The binder covered a stretch of helices and loops on a putative PIN family toxin from Chloroflexota. This surface offered nonpolar side chains to rest against, exposed backbone for hydrogen bonds, and positively charged arginine and lysine residues.

Target sequence: MMLRVVLDTNIYVSKVLIPSGLPAQAYRAWQDAQFELLTSPAILHELRNTLGYERIRRKYHITDGIVDELIGLLERHATVVVGTADVTGAIPADPSDEIVLACAVDGQADLIVSGDQHLLALASYHGIPIIPVRAFLARLALT

Starting binder, a 64-residue minibinder: MNIYRFEVYSESLGEPVEITADDDARASADSDLRVSAEVDDDNVFVFVDDGDMIPPYIIPRRKQ

Backbone model:
């Protein structure tokens, strides 16, 4: 049975900006069918917004084509859930990260992968572990 | 001038690191991580060179 995994929005951002890093390795593991990727319209919207900042686009040469291709692949090939579960108050310091938790709850995720300290500090949510990218890749390598 | 402090998880160090940035596009880390900042009218953008996870941290500027 494949692991059902939510990737934090910033993993996709980092994959685009730094193709040689650990986030890109996690994305490639999905392309290699090593886990089932869960996402949601809210996560995809935040991803598009973040890659839409002029400062980021100019610094990393991000084009509409790059963004549209990534979003399109996720919409067509990932498991897209509604992602609107009520997780209000789970992260008082950063309510915008709550969309990742909502996706995980709605999608019945086995695992959340994040580099965000607010999410990592929770360690788990509703029995769903939250781990950093390096730990996730190590876990995949054992399978 | 405003100063912004936040923590980022460093995959290379395996621990959180405190980052300080300001409205003049200065940034520093309480470690050997290389950081830089850029500023526009609305946000401070903080870039962290960790080799693993380098999301631009986007911090809304406080006005007034």
């Amino acid at each position: 049975m494949m692991l059902r995994v939510v990737l934090d929005t910033n993993i996709y951002v980092s994959k685009v900006l730094i193709p040689s890093g650990l986030p890109a390795q996690a994305y490639r593991a999905w392309q290699d069918a090593q886990f089932e990727l869960l996402t949601s319209p809210a996560i995809l919207h935040e991803l598009r917004n973040t890659l839409g900042y002029e400062r980021i686009r100019r610094k990393y040469h991000i084009t509409d084509g790059i963004v549209d291709e990534l979003i399109g692949l996720l919409e067509r090939h990932a498991t897209v859930v509604v992602g609107t579960a009520d997780v209000t108050g789970a992260i008082p310091a950063d309510p915008s990260d709550e969309i990742v938790l909502a996706c995980a709850v709605d999608g019945q995720a086995d695992l959340i992968v994040s580099g965000d300290q607010h999410l990592l500090a929770l360690a788990s949510y509703h029995g769903i572990p939250i781990i950093p990218v390096r730990a996730f890749l190590a876990r995949l390598a054992l399978t | 001038m405003n100063i912004y402090r936040f923590e980022v998880y460093s995959e290379s160090l395996g621990e959180p690191v405190e980052i300080t940035a300001d409205d003049d596009a200065r940034a520093s880390a309480d470690s050997d991580l290389r950081v830089s900042a850029e500023v526009d009218d609305d946000n401070v953008f903080v870039f962290v060179d960790d080799g693993d996870m380098i999301p631009p941290y986007i911090i809304p500027r406080r006005k007034q």

Every structure and binding effect described here was predicted by computation, and none was measured in a laboratory. Each design was made from the best design so far and compared with it, and all changes refer to binder residues.

## Design 1: positions 45 and 58

The changes F45->L and I58->A were flagged as probably binding far more loosely than the starting design. From neighboring strands, the binder's F45 and I58 had both rested against target Y53 and I56, with F45 also reaching R55. The variant could not be placed reliably on the target. Shrinking both side chains plausibly left this shared patch underfilled.

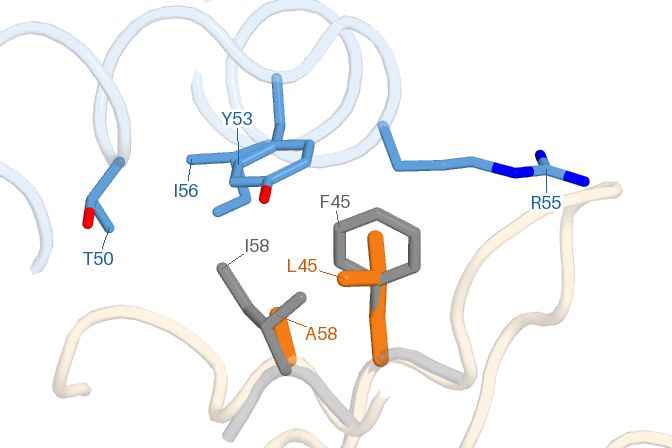
F45->L and I58->A, laid onto the earlier pose near target Y53, R55 and I56, with old side chains gray, new ones orange and target residues blue. Dashes in these pictures mark polar contacts in a single prediction; the description keeps to bonds found in a majority of the models.

## Design 2: positions 11 and 54

For E11->Q and I54->E, predicted affinity fell sharply. The binder's loop residue E11 had hydrogen-bonded to the backbone of target V133 and R134, while I54, on a strand, only grazed target S14. No dependable binding arrangement emerged. Neutral glutamine may accept backbone hydrogen bonds less strongly than glutamate, though the new charge at 54 could also have been responsible.

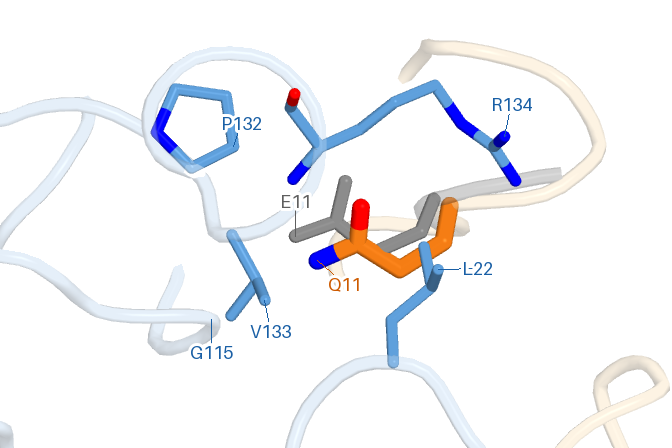
E11->Q, laid onto the earlier pose near target P132, V133 and R134.

## Design 3: positions 16 and 54

With P16->H and I54->L, the binder appeared to hold the modelled target less tightly. Its strand residue P16 had lain against target Q117, and I54 had made only light contact. The variant's position was too uncertain to read new contacts. Replacing proline may have altered the local backbone shape, but the two effects could not be separated.

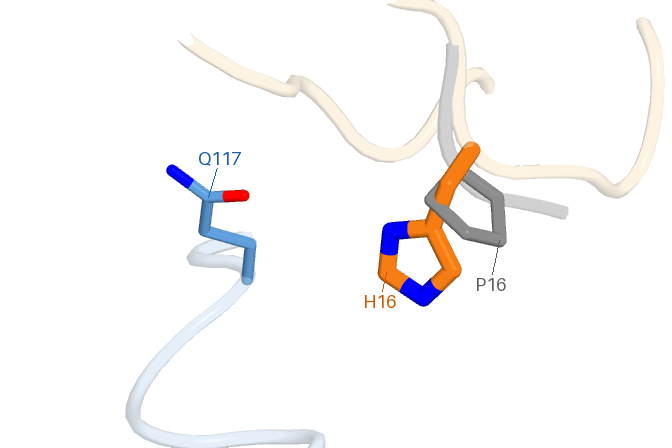
P16->H beside target Q117.

## Design 4: positions 38 and 51

The pair E38->V and G51->Y was marked as a probable large loss of binding. The binder's strand residue E38 had formed a salt bridge with target R55, which valine cannot do. G51 had no lasting target contact, but glycine allows loop conformations that tyrosine resists. Either could explain the result, and the model offered no trustworthy placement.

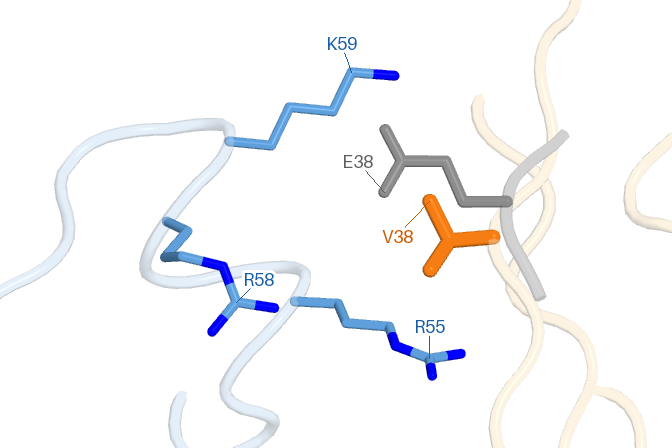
E38->V near target R55, R58 and K59.

## Design 5: positions 36 and 52

After S36->T and D52->L, computed affinity rose sharply. On its strand, the binder's T36 hydrogen-bonded to target K59, where serine had made no steady contact. In the loop, L52 gave up aspartate's salt bridge with target R134, stayed against target L22 and gained a backbone-to-backbone hydrogen bond with it. Leucine probably suited that nonpolar neighbor better.

Binder residues D40, M53 and I54 also gained contacts with target R55, S14 and Y60, respectively. Both changes were carried forward, sharing the credit.

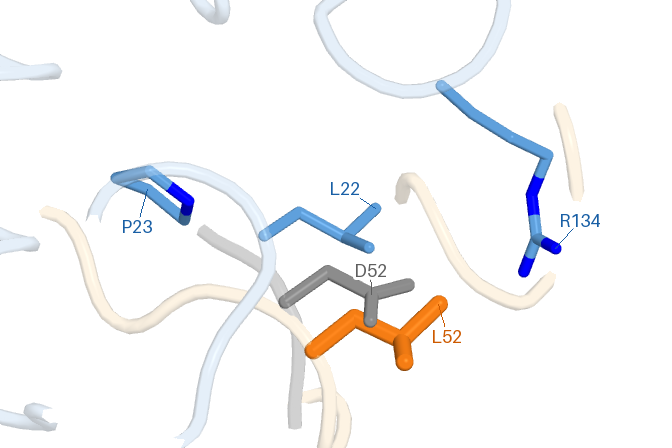
D52->L near target L22, P23 and R134.

## Design 6: positions 11 and 52

With E11->V and L52->F, the binder was predicted to bind far less tightly, and its location became uncertain. Its E11 had touched target L22, P132 and V133 while hydrogen-bonding to the backbone of V133 and R134. Valine's side chain cannot make such bonds. Phenylalanine may also have crowded the spot where L52 had met target L22.

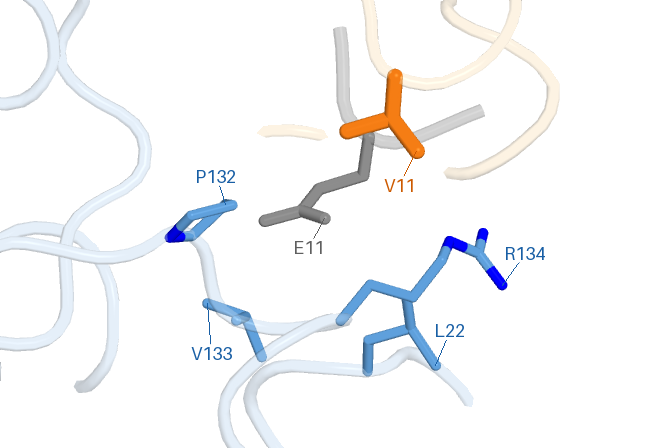
E11->V near target L22, P132, V133 and R134.

## Design 7: positions 39 and 52

The changes V39->A and L52->M were flagged as probably loosening the complex. The binder's strand residue 39 kept its backbone hydrogen bond to target R55, and M52 kept leucine's interactions with target L22. The losses lay elsewhere: binder E11 left target L22, T36 lost its bond to K59, and D40 left R55. Smaller or more flexible side chains may have given their neighbors less support.

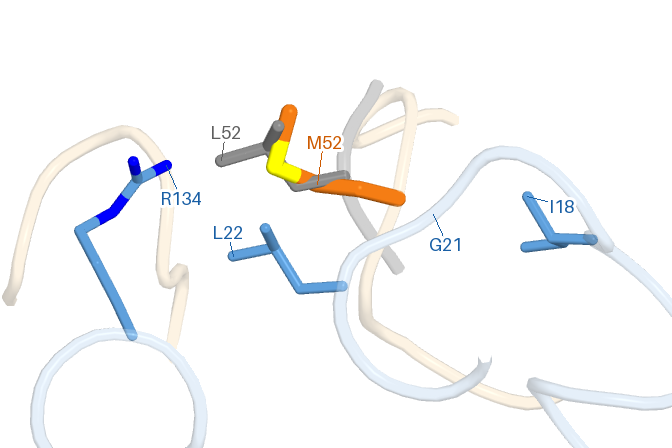
L52->M near target I18, G21, L22 and R134.

## Design 8: positions 9 and 53

For Y9->M and M53->W, the affinity prediction dropped steeply. The binder's strand residue Y9 had covered target Q117, L120 and P132, whereas methionine only brushed G115. In the loop, W53 kept methionine's contacts with target P23 and G115, lost I11, reached V133 and made a backbone hydrogen bond to S14.

Binder E11 gained a salt bridge with target R134 but lost its hold on P132 and V133. The bulky tryptophan may have displaced it, or the missing tyrosine may have left it unsupported.

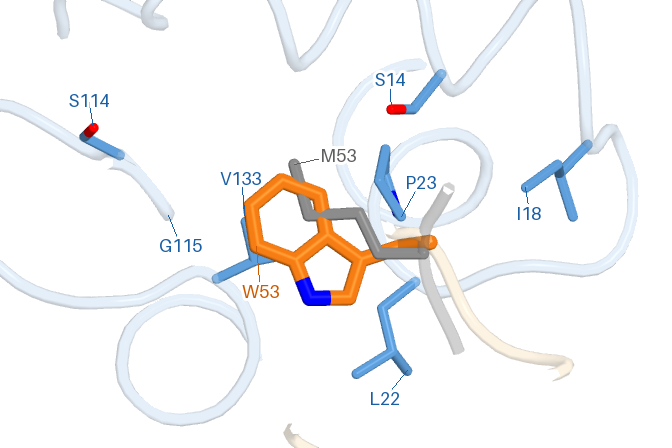
M53->W near target S14, P23, G115 and V133.

## Design 9: positions 8 and 36

With the strand changes V8->I and T36->N, modelled binding appeared much weaker. The binder lost V8's light touch on target Q117 and T36's hydrogen bond to target K59. It also shifted, drawing its Y9 away from target P132, E11 from L22 and D40 from R55, although M53 reached I18. Asparagine favors strands less than threonine does, which may have contributed.

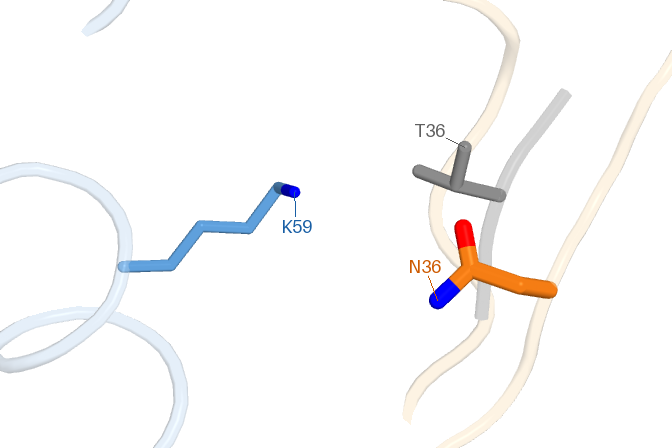
T36->N beside target K59.

## Design 10: positions 7 and 38

The strand changes E7->R and E38->D were marked as likely to weaken binding. Binder residue 7 skimmed target Q117 before and after. D38 formed a salt bridge with target R55, which E38 had only leaned against in the best design so far. However, binder Y9 lost target L120 and P132, and E11 lost L22. Those losses apparently outweighed both the bridge and a new contact between binder M53 and target G21.

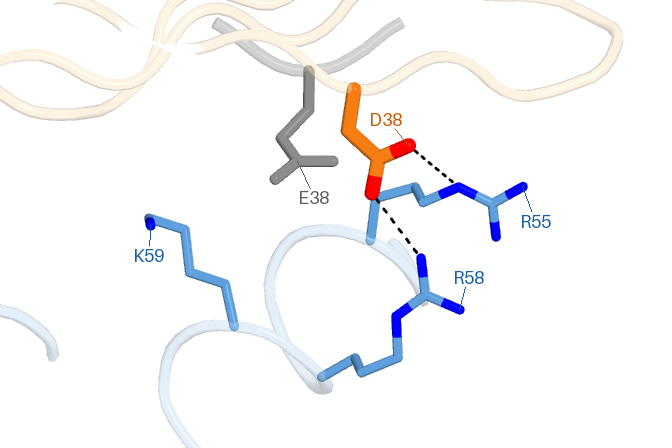
E38->D near target R55, R58 and K59.

## Design 11: positions 43 and 45

Following N43->D and F45->M, predicted affinity went far down, and no reliable complex was found. On the same binder strand, N43 had grazed target Y53, and F45 had lain against Y53, R55 and I56. Methionine is nonpolar but lacks a flat ring, so it may have fitted this patch poorly. The added charge at 43 remained another possible cause.

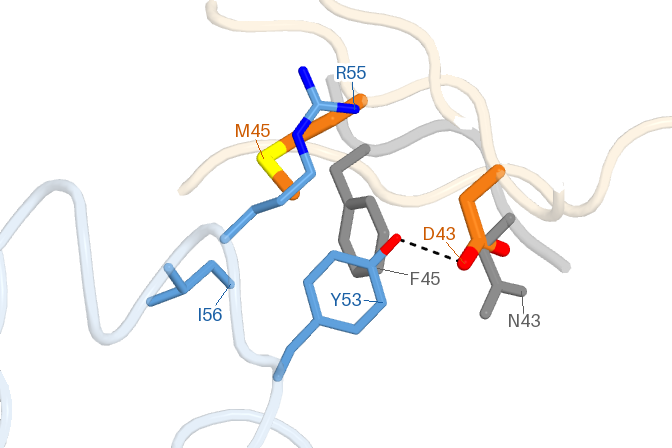
F45->M and N43->D near target Y53, R55 and I56.

## Design 12: positions 8 and 34

With V8->A and R34->N, the binder was predicted to grip the target more tightly. Both positions lay on strands. Alanine gave up valine's faint contact with target Q117, and residue 34 made no steady contact in either form. Binder I58 also lost target I56, so the contacts did not explain the gain. Removing a positive charge might help against a partner bearing arginines and lysines. Both changes were kept.

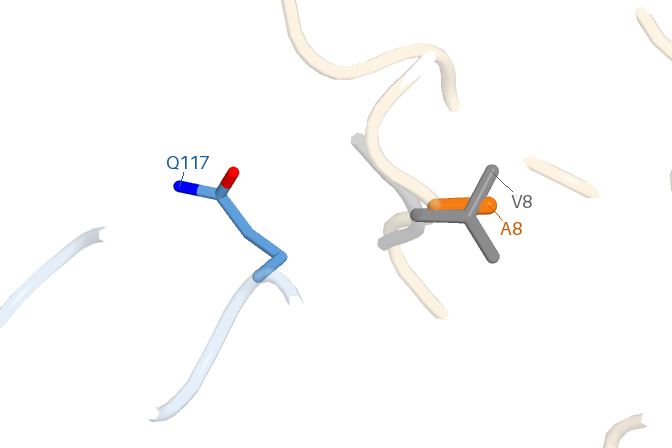
V8->A beside target Q117.

## Design 13: positions 7 and 31

The pair E7->V and S31->A was flagged as probably much looser than the best design so far. The binder's V7 sat more fully against target Q117 than glutamate had, while loop residue 31 stayed out of contact. Binder I58 regained target I56, but Y9 lost Q117, and E11 no longer rested on P132 and V133. A closer contact at one position may have unsettled more valuable ones nearby.

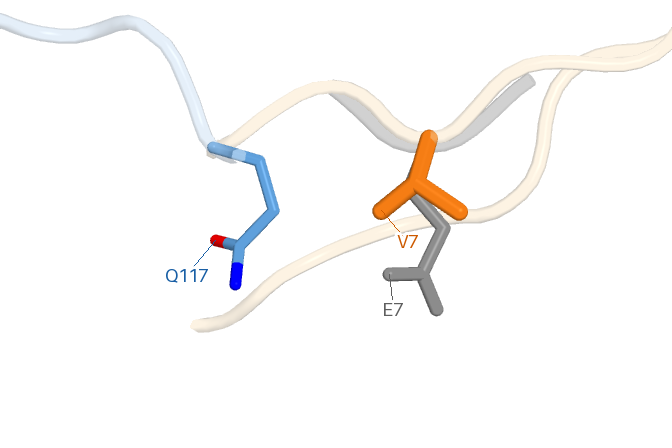
E7->V beside target Q117.

## Design 14: positions 30 and 55

For D30->S and P55->S, computed affinity went up. The binder's loop residue 30 had no steady contact either way, and serine at 55 gave up proline's contact with target N10. Binder I58 recovered target I56, while D40 lost R55 and M53 lost I11. These contacts gave no clear explanation, although removing proline may have let its strand settle more comfortably. Both changes were carried forward.

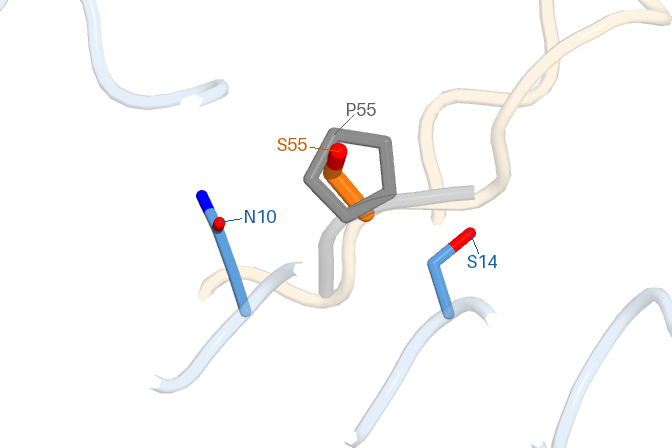
P55->S near target N10 and S14.

## Design 15: positions 45 and 47

With F45->A and F47->E, the binder appeared to bind less tightly in the model. Of phenylalanine's partners, A45 kept only target Y53. Along the same strand, E47 lost target I56 but formed salt bridges with R55 and K59 and a hydrogen bond to Y60. Binder V39 lost its backbone bond to target R55, and I58 left I56. The new polar interactions, which must compete with water, apparently could not replace the aromatic cover over target I56.

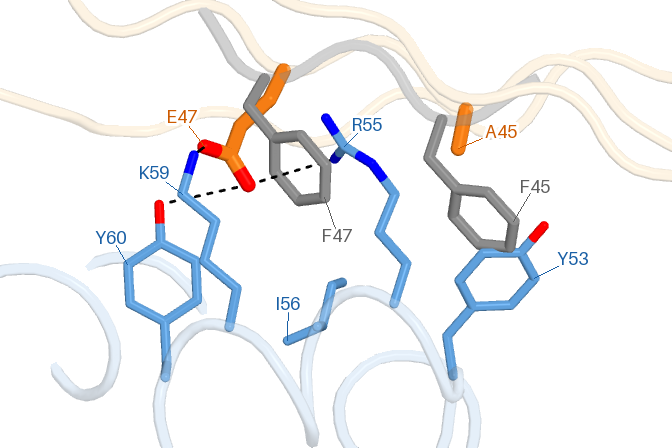
F47->E and F45->A near target Y53, R55, I56, K59 and Y60.

## Design 16: positions 30 and 54

The changes S30->D and I54->L were marked as probably indistinguishable in binding from the best design so far, and were not kept. Binder residue 30 remained out of contact. Like isoleucine, L54 nestled against target L17, I18 and Y60 and made a backbone hydrogen bond to S14, while binder M53 regained target I11. Restoring aspartate without an evident cost suggested that P55->S had driven the earlier gain, unless leucine was compensating.

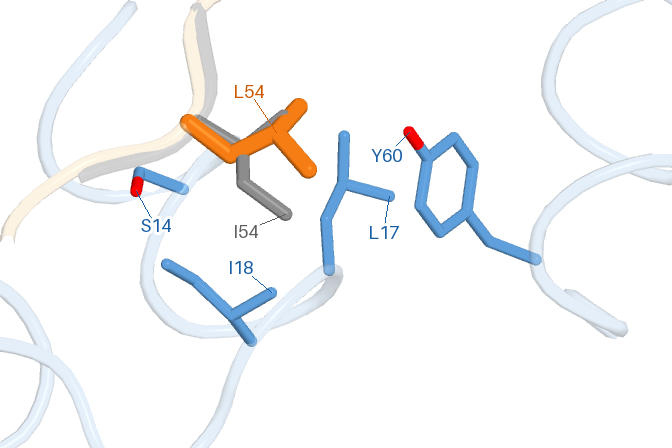
I54->L near target S14, L17, I18 and Y60.

## Design 17: positions 45 and 58

After F45->D and I58->V, expected affinity was far lower, and the binder had no convincing position on the target. Its F45 and I58 had jointly covered target Y53 and I56. Aspartate might seem a good partner for nearby target R55, but burying its charge against a largely nonpolar patch would be costly. The shorter valine probably offered less cover as well.

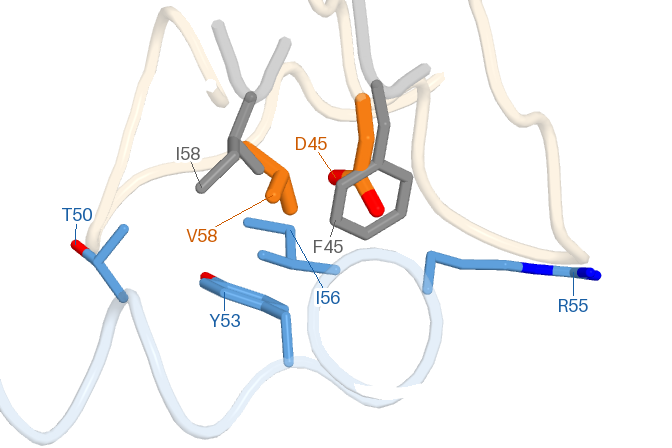
F45->D and I58->V, laid onto the earlier pose near target Y53, R55 and I56.

## Design 18: positions 52 and 54

With L52->W and I54->Q, the binder was predicted to hold on less tightly. Its W52 kept leucine's interactions with target L22 and reached R134, but binder E11 lost L22. Q54 retained the backbone bond to target S14 and the contacts with I18 and Y60, adding a hydrogen bond to Y60 but losing L17. Crowding by tryptophan or a polar group in nonpolar surroundings could each have outweighed the additions.

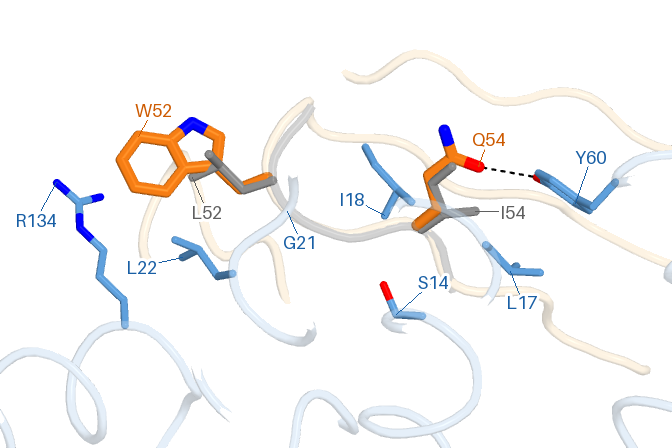
I54->Q and L52->W near target L17, I18, L22, Y60 and R134.

## What the target wants from a binder

Design 14 was the best overall, with a confidently modelled interface and far stronger predicted binding than the start. It carried V8->A, D30->S, R34->N, S36->T, D52->L and P55->S.

Final binder sequence: MNIYRFEAYSESLGEPVEITADDDARASASSDLNVTAEVDDDNVFVFVDDGLMISPYIIPRRKQ

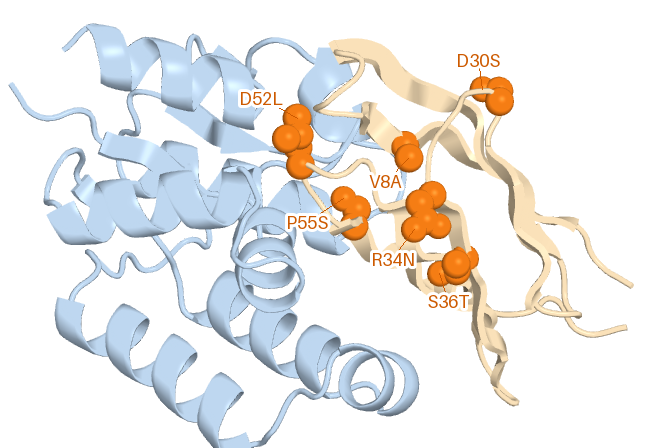
The final complex, with the target pale blue, the binder pale orange and side chains that differ from the start as orange spheres.

Because changes came in pairs, the preferences at single positions were inferences. The predictions favored aromatic rings at binder positions 45 and 47, together with I58 and P56, to cover the target's Y53, R55, I56, K59 and Y60. Binder E38 and the backbone of V39 also engaged target R55.

In the binder's 52 to 54 segment, the predictions favored medium-sized nonpolar side chains: leucine against target L22, methionine against S14, P23 and G115, and isoleucine or leucine against L17, I18 and Y60. Backbone hydrogen bonds to target L22 and S14 accompanied this packing. Near the target's C-terminal end, they favored tyrosine at binder position 9, over L120 and P132, and glutamate at 11, bonded to the backbone of V133 and R134.

The predictions argued against shrinking the aromatic residues, removing the carboxylate at 11, putting bulky rings at 52 or 53, or making 54 polar. They did not reward extra salt bridges that came at the expense of existing nonpolar contacts.